# An antibody Fv interface with an SRPBCC family protein

The surface that this antibody Fv covers on its target, an SRPBCC family protein, centres on a short helical stretch rich in proline, phenylalanine and methionine. Neighbouring loops and strand ends contribute further nonpolar side chains, accessible backbone and a few polar or charged groups. All structures and binding effects described here are computed predictions, not measurements.

Target sequence: MIAFEGPEVILGISKEDLKSEVQDLANIGKLLPEGAVKDFSSKGDKCSFKVKGGVSIHLEKDSENLHENVLIRMRTIVPTPVKFSLEVVATETENGCKCNVRSDADLNPFTRMMVEPALKSLFEEMSEGMKKRFPI

Starting Fv: VH: EVQLVESGGGLVQPGGSLRLSCAASGYTPYLVGDNWVRQAPGKGLEWVGRIALNNGATQYSGKFKGRFTISADTSKNTAYLQMNSLRAEDTAVYYCARVDFNYETETEVWGQGTLVTVSS VL: DIQMTQSPSSLSASVGDRVTITCRSSQSIDDDDDPKYLEWYQQKPGKAPKLLIYKVSTLQSGVPSRFSGSGSGTDFTLTISSLQPEDFATYYCFQLTYYSYTFGQGTKVEIK

Computed backbone of the complex, before any changes:
């Protein structure tokens, strides 16, 4: 497992309200800035989208054994060789919450070389999307 | 069916250069990585290096000390191994192996290899 | 670089025998709870290598269930539970940790 951390951001929404927001995967799609992904779709506990280069990512909600500050975790369904989790992590602050996106990835070093820059870029874009959607 | 074909092998003198090609049939999916592996006659396998076709990132075995360079032309679905300052110990069959990450399971395809002989 | 040492270098066995090949790394290649970066390849004379097992113990599609892999840390094993005539070949372990990719020297399996 290799851990990736997106930038930490300060949001103007409480941890509890943010948790409610991210349980609906359609709201995850709204965090993604225009142009960051294509063809976002969600149904139930699953979502999909295309990243730069046309690669389709399919994720499914994974609610087992969440740490207290993990608001939601999703895991890849496709592509199978590029396995990673996507977690929204937050702690309460006086006027909102402090939040970042993180991932644990089960990547061999070759697949890591292929996808790590794209994953980091995606997490940066999600952090910016959260700031835009939940301003102080 | 997708096939990998190595080419460009042959006889070369010590100190010479040679460029190997690894051409794949069909179209290239985005998430593809090509590895170069060699095998000296009667010896084991040795990893040379790899390239990620989606972003051009490369990694090499340190044994070659910058003598080998891997590149790709995605429009031709082809990876290249440029070998410089060749030595007798570089005599080997050179294989390419493609790992494709666009499917539900990881797939790996090998070419049949191309022989490089470094001799006076 | 991480060196991979296979044992034995060669062996002779009969059809139906259980065959065990070991691979030892010069340092641990399994630093986490889960990721294990070790593969096993089979190579027959005049042919390109064929992937048998990845992530230590996961069989590649189409590989017979008589093949199995195990191990952790520095010690890894490929087992053929009942050797078949088509299994005589040279077997390689391959580690693919960050910045270090190396094959073992190979183990030749010959049929008596």
């Amino acid at each position: 497992m290799i851990a990736f951390e997106g930038p930490e951001v300060i949001l103007g929404i409480s941890k509890e309200d943010l948790k409610s927001e991210v349980q609906d995967l359609a709201n995850i799609g709204k965090l993604l800035p225009e142009g960051a992904v294509k063809d976002f779709s969600s149904k139930g506990d699953k979502c999909s989208f295309k990243v730069k280069g046309g690669v389709s990512i399919h994720l499914e909600k994974d609610s087992e054994n969440l740490h207290e500050n993990v608001l939601i975790r999703m895991r890849t369904i496709v592509p199978t060789p590029v396995k990673f989790s996507l977690e929204v992590v937050a702690t309460e602050t006086e006027n909102g919450c402090k939040c970042n996106v993180r991932s644990d990835a089960d990547l061999n070093p070759f697949t890591r070389m292929m996808v790590e820059p794209a994953l980091k870029s995606l997490f940066e874009e999600m952090s910016e999307g959260m700031k835009k959607r939940f301003p102080i | 069916e997708v096939q990998l074909v190595e080419s460009g092998g042959g006889l070369v003198q010590p100190g010479g250069s040679l460029r190997l090609s690894c051409a794949a049939s069909g179209y290239t999916p985005y998430l593809v990585g090509d590895n170069w592996v060699r095998q000296a006659p009667g010896k084991g396998l040795e990893w040379v290096g790899r390239i990620a076709l989606n972003n051009g990132a490369t990694q090499y075995s340190g044994k070659f000390k910058g003598r080998f360079t891997i590149s790709a032309d995605t429009s031709k679905n082809t990876a290249y191994l440029q070998m410089n300052s060749l030595r007798a110990e570089d005599t080997a069959v050179y294989y390419c192996a493609r790992v494709d990450f666009n499917y539900e399971t990881e797939t790996e395809v090998w070419g049949q290899g191309t022989l490089v002989t470094v001799s006076s | 670089d991480i060196q991979m040492t296979q044992s034995p270098s060669s062996l002779s066995a009969s059809v139906g025998d259980r065959v065990t090949i070991t691979c030892r790394s010069s340092q641990s290649i399994d630093d986490d709870d889960d990721p294990k970066y070790l593969e096993w390849y089979q190579q027959k004379p005049g042919k390109a290598p064929k992937l048998l097992i990845y992530k230590v113990s996961t069989l590649q599609s189409g590989v017979p269930s008589r093949f199995s892999g195990s191990g952790s840390g520095t010690d890894f094993t490929l087992t053929i539970s009942s050797l078949q005539p088509e299994d005589f070949a040279t077997y390689y372990c391959f580690q693919l940790t960050y910045y270090s990719y190396t094959f073992g020297q190979g183990t030749k399996v010959e049929i008596k």

Numbering is sequential along each chain and follows no antibody scheme. Binder residues carry the prefix VH or VL, and unprefixed residues belong to the target. Each variant is compared with the parent sequence, meaning the best design up to that point.

## CDR-H3 and the CDR1 loops

VH F101N is predicted to destabilize the complex with the target. In the parent sequence, this CDR-H3 phenylalanine lies against P81, F110, T111 and M114. A polar amide is plausibly a poor match for that largely nonpolar patch, although the variant cannot be placed reliably on the target and its contacts are unknown. The edit is not retained.

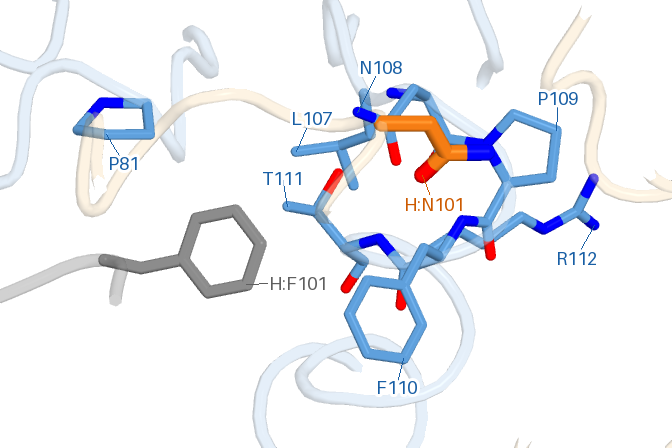
VH F101N overlaid on the parent pose near P81, F110 and T111, with the old side chain in gray, the new one in orange and target residues in blue. These views use one predicted model apiece and draw its polar contacts as dashes; a bond that most other predictions lack is treated as absent in the text.

The VH F101V substitution greatly enhances predicted affinity for the target. Valine keeps only the contact with P81, but VH N54 and VH V99 now rest against M114, and VH Y103 reaches S56. VH Y30 loses G53, while a potentially repulsive approach of VL D34 to D106 disappears. A compact nonpolar side chain may let the surrounding loops settle more closely than the ring allows. This variant becomes the parent sequence.

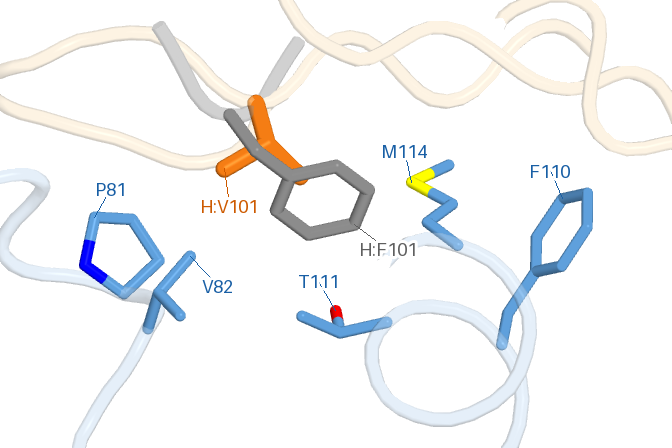
VH F101V with P81, V82, F110, T111 and M114.

As far as binding the target goes, VH Y30E is expected to be detrimental. The CDR-H1 tyrosine leans on V55, whereas glutamate only grazes G53 and G54. VH V99 also loses M114, and VH Y103 loses both its P79 contact and a backbone hydrogen bond to T80. A carboxylate presumably cannot replace the ring against a valine side chain, and the tyrosine stays.

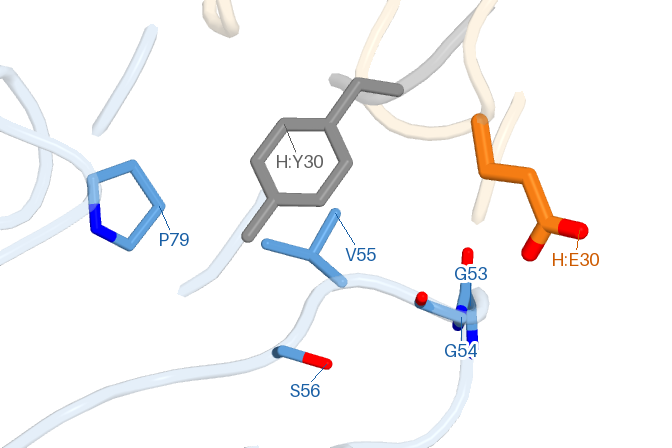
VH Y30E beside G53, G54, V55 and S56.

The VH E106D variant probably binds much less strongly, according to the prediction. The CDR-H3 glutamate lies along P81 and forms hydrogen bonds with N108 and T111. Aspartate has the same charge but is shorter by a methylene group, which suggests that reach matters here. No dependable model of the variant complex is available to confirm this, and the parent sequence stands.

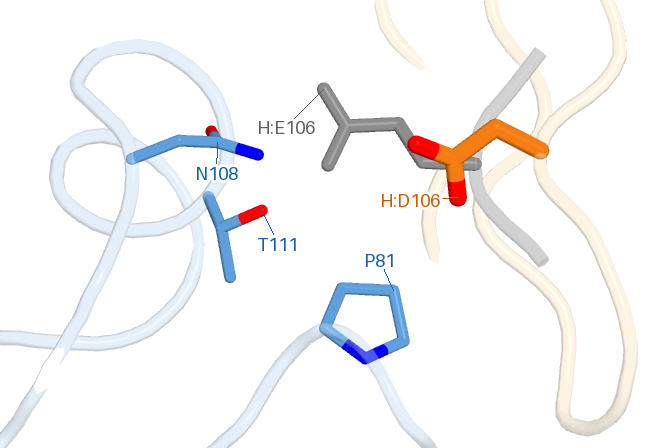
VH E106D with P81, N108 and T111.

The computed outcome of VL Y37D is a less stable complex. The CDR-L1 tyrosine covers L107, N108 and P109 at the entry to the helix and hydrogen bonds to the L107 backbone. Aspartate makes only marginal contact with N108 and P109. VH Y103 also loses P79, and VL Y101 loses its hydrogen bond to the F110 backbone. The short acid seems unable to span this stretch, and the edit is discarded.

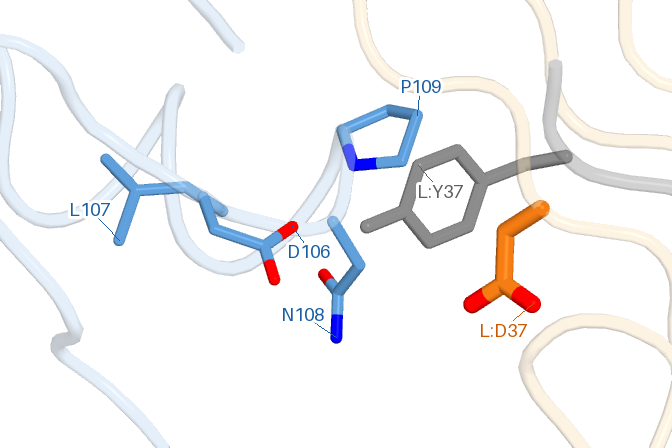
VL Y37D alongside D106, L107, N108 and P109.

## CDR-H2 and the interface periphery

The VH A57L substitution enhances modelled affinity for the target. Both alanine and leucine contact M113 from this CDR-H2 position, so the partner is unchanged. The larger aliphatic side chain probably buries more of the flexible, nonpolar methionine. The edit is carried into the parent sequence.

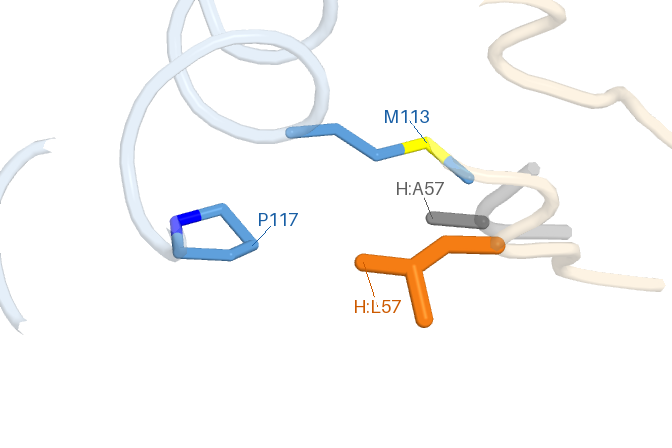
VH A57L with M113 and P117.

For target binding, VH P29S+T105E+T107V is predicted to be beneficial. Neither VH position 29 in CDR-H1 nor VH position 107 in CDR-H3 contacts the target consistently, before or after editing, and VH position 105 only brushes P81 as either residue. Elsewhere, VH Y30 loses a hydrogen bond to the S56 backbone. These contacts do not explain the gain, and no single edit can be credited. All three enter the parent sequence.

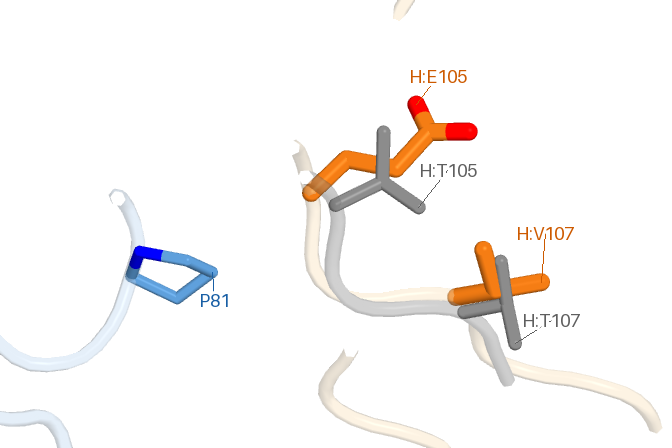
VH T105E+T107V shown with P81.

The VL Y98R variant is expected to bind about as strongly as the parent sequence. Arginine preserves the contact that this CDR-L3 tyrosine makes with R112, but brings like charges together. The retained contact may be enough to offset a repulsion weakened by solvent. With no clear gain, the tyrosine is kept.

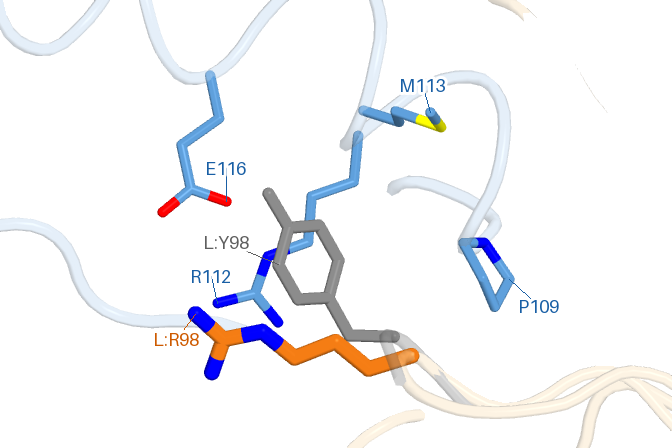
VL Y98R near P109, R112, M113 and E116.

VH N54V strongly destabilizes the modelled complex. The CDR-H2 asparagine both touches M114 and hydrogen bonds to its backbone. Valine keeps the nonpolar contact, but its side chain cannot form the bond, and VH V99 and VH V101 lose their own contacts with M114. The hydrogen bond may therefore help position the methionine against CDR-H3. The edit is not carried forward.

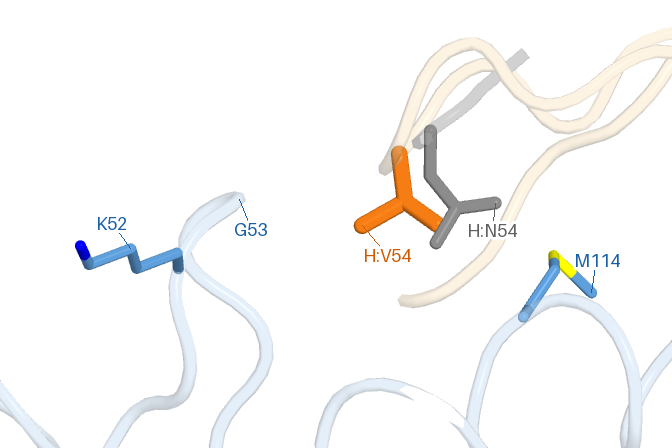
VH N54V with K52, G53 and M114.

## CDR-L3 and the VH residues around the target helix

The combined substitutions VH G33I+R50Y + VL Y101W sharply reduce predicted affinity. In CDR-H1, VH I33 engages F110, M113 and M114, where glycine only skims F110 and M114. In CDR-H2, VH Y50 keeps the arginine's contact with M113 but loses F110. In CDR-L3, VL W101 meets F110 in place of P109, and VL L96 gains F110 as well.

Meanwhile, VH A52 and VH V99 lose M114, and VH L57 loses M113. Added bulk may displace the helix from its existing partners, although the effect cannot be assigned to any one edit. The parent sequence is unchanged.

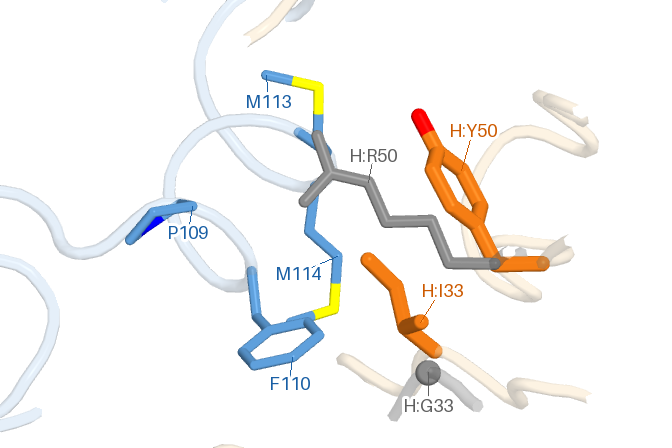
VH G33I+R50Y with P109, F110, M113 and M114.

In terms of computed binding, VL Y101S is beneficial. The tyrosine sits against P109, whereas serine has no persistent target contact. New contacts appear elsewhere: VH A52 with M113, VH E106 with N108, and VL Y98 with E116. Removing the ring may give the helix room to seat better against both chains. This variant becomes the parent sequence.

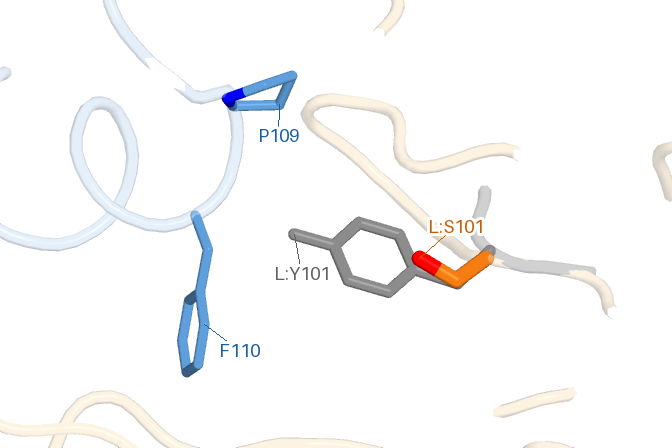
VL Y101S shown with P109 and F110.

The VL T97F variant is predicted to bind less strongly. Threonine and phenylalanine alike make only glancing contact with P109 from CDR-L3. Elsewhere, VH Y103 gains V78, VL L96 gains N108, and VL K36 forms a salt bridge with D106. In exchange, packing is lost between VH L57 and M113, VH E106 and N108, and VL P35 and I2. This mixed rearrangement does not clearly explain the result. The threonine is retained.

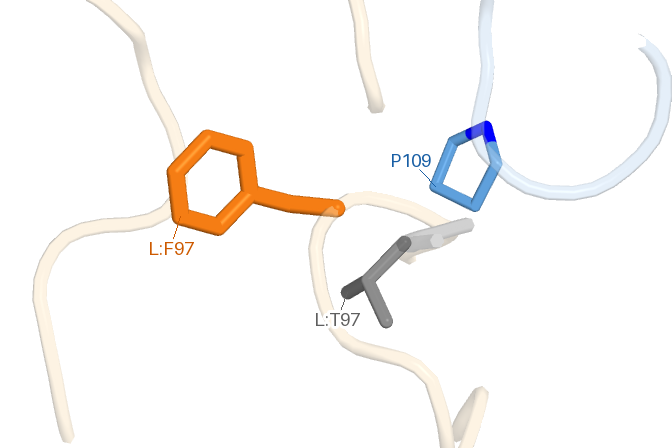
VL T97F near P109, with the parent binder overlaid on the variant pose.

The predicted outcome of VL L96W is a destabilized complex. The CDR-L3 leucine contacts P109 and F110, and tryptophan extends this footprint to N108. However, VH E106 no longer lies against N108, and VL Y37 loses L107. The indole appears to compete with neighbours that already cover this segment, and the edit is set aside.

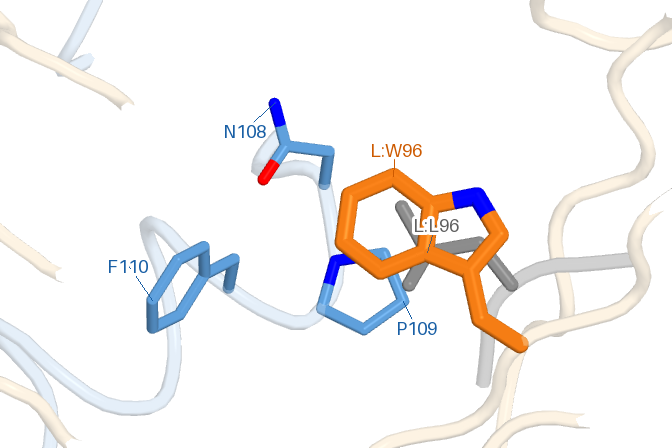
VL L96W with N108, P109 and F110.

The VH V101Q substitution reduces computed affinity for the target. In the current parent sequence, this CDR-H3 valine touches P81, T111 and M114. Glutamine keeps P81 and T111 and adds a hydrogen bond to T111, while VH Y103 gains V78, but the glutamine does not contact M114. The new bond probably fails to repay the cost of losing that contact and placing an amide in nonpolar surroundings. Valine stays.

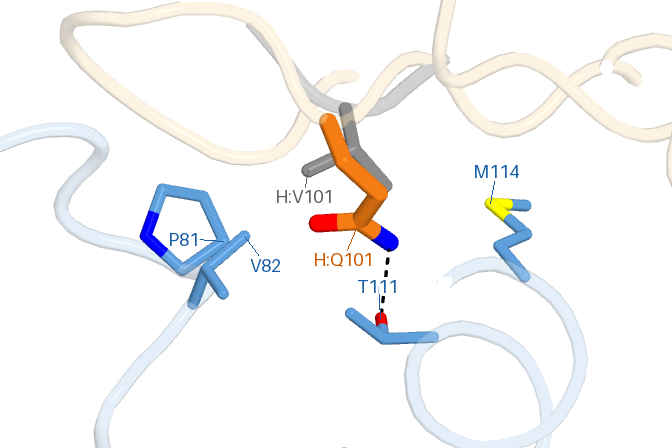
VH V101Q with P81, V82, T111 and M114.

## The assembled interface

The best design overall carries VH P29S+A57L+F101V+T105E+T107V + VL Y101S. It is predicted to bind far better than the starting Fv, and its interface is modelled with confidence.

Final Fv: VH: EVQLVESGGGLVQPGGSLRLSCAASGYTSYLVGDNWVRQAPGKGLEWVGRIALNNGLTQYSGKFKGRFTISADTSKNTAYLQMNSLRAEDTAVYYCARVDVNYEEEVEVWGQGTLVTVSS VL: DIQMTQSPSSLSASVGDRVTITCRSSQSIDDDDDPKYLEWYQQKPGKAPKLLIYKVSTLQSGVPSRFSGSGSGTDFTLTISSLQPEDFATYYCFQLTYYSSTFGQGTKVEIK

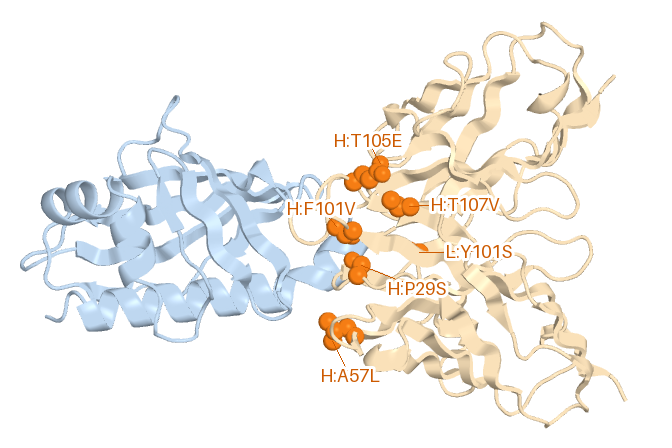
The whole final complex, with the target in pale blue, the binder in pale orange and side chains that differ from the start as orange spheres.

The predictions favor a binder that surrounds F110, M113 and M114 of the target helix, together with nearby P81, with well-fitted nonpolar surface. Compact valine is preferred at VH position 101 over an aromatic ring or either amide, whereas VH position 57 benefits from the longer reach of leucine toward M113. Leucine is preferred to tryptophan at VL position 96, and small serine to tyrosine at VL position 101. On the flanks, aromatic VH Y30 covers G53 and V55, and VL Y37 covers L107 through P109.

The favored polar groups have specific partners. VH N54 supplies an amide to the M114 backbone, and VH E106 has the length to bond with N108 and T111. The final model also shows hydrogen bonds from VH N55 to the helix backbone and from VH Y103 to S56 and T80, plus a salt bridge from VL K55 to D106, although no variant tests these.

The predictions argue against replacing the flanking tyrosines with acids, shortening VH E106, removing the VH N54 amide, or adding large aromatics at VL positions 96 and 97. They favor side chains that leave neighbouring contacts intact, even when a bulkier residue would itself touch more of the target.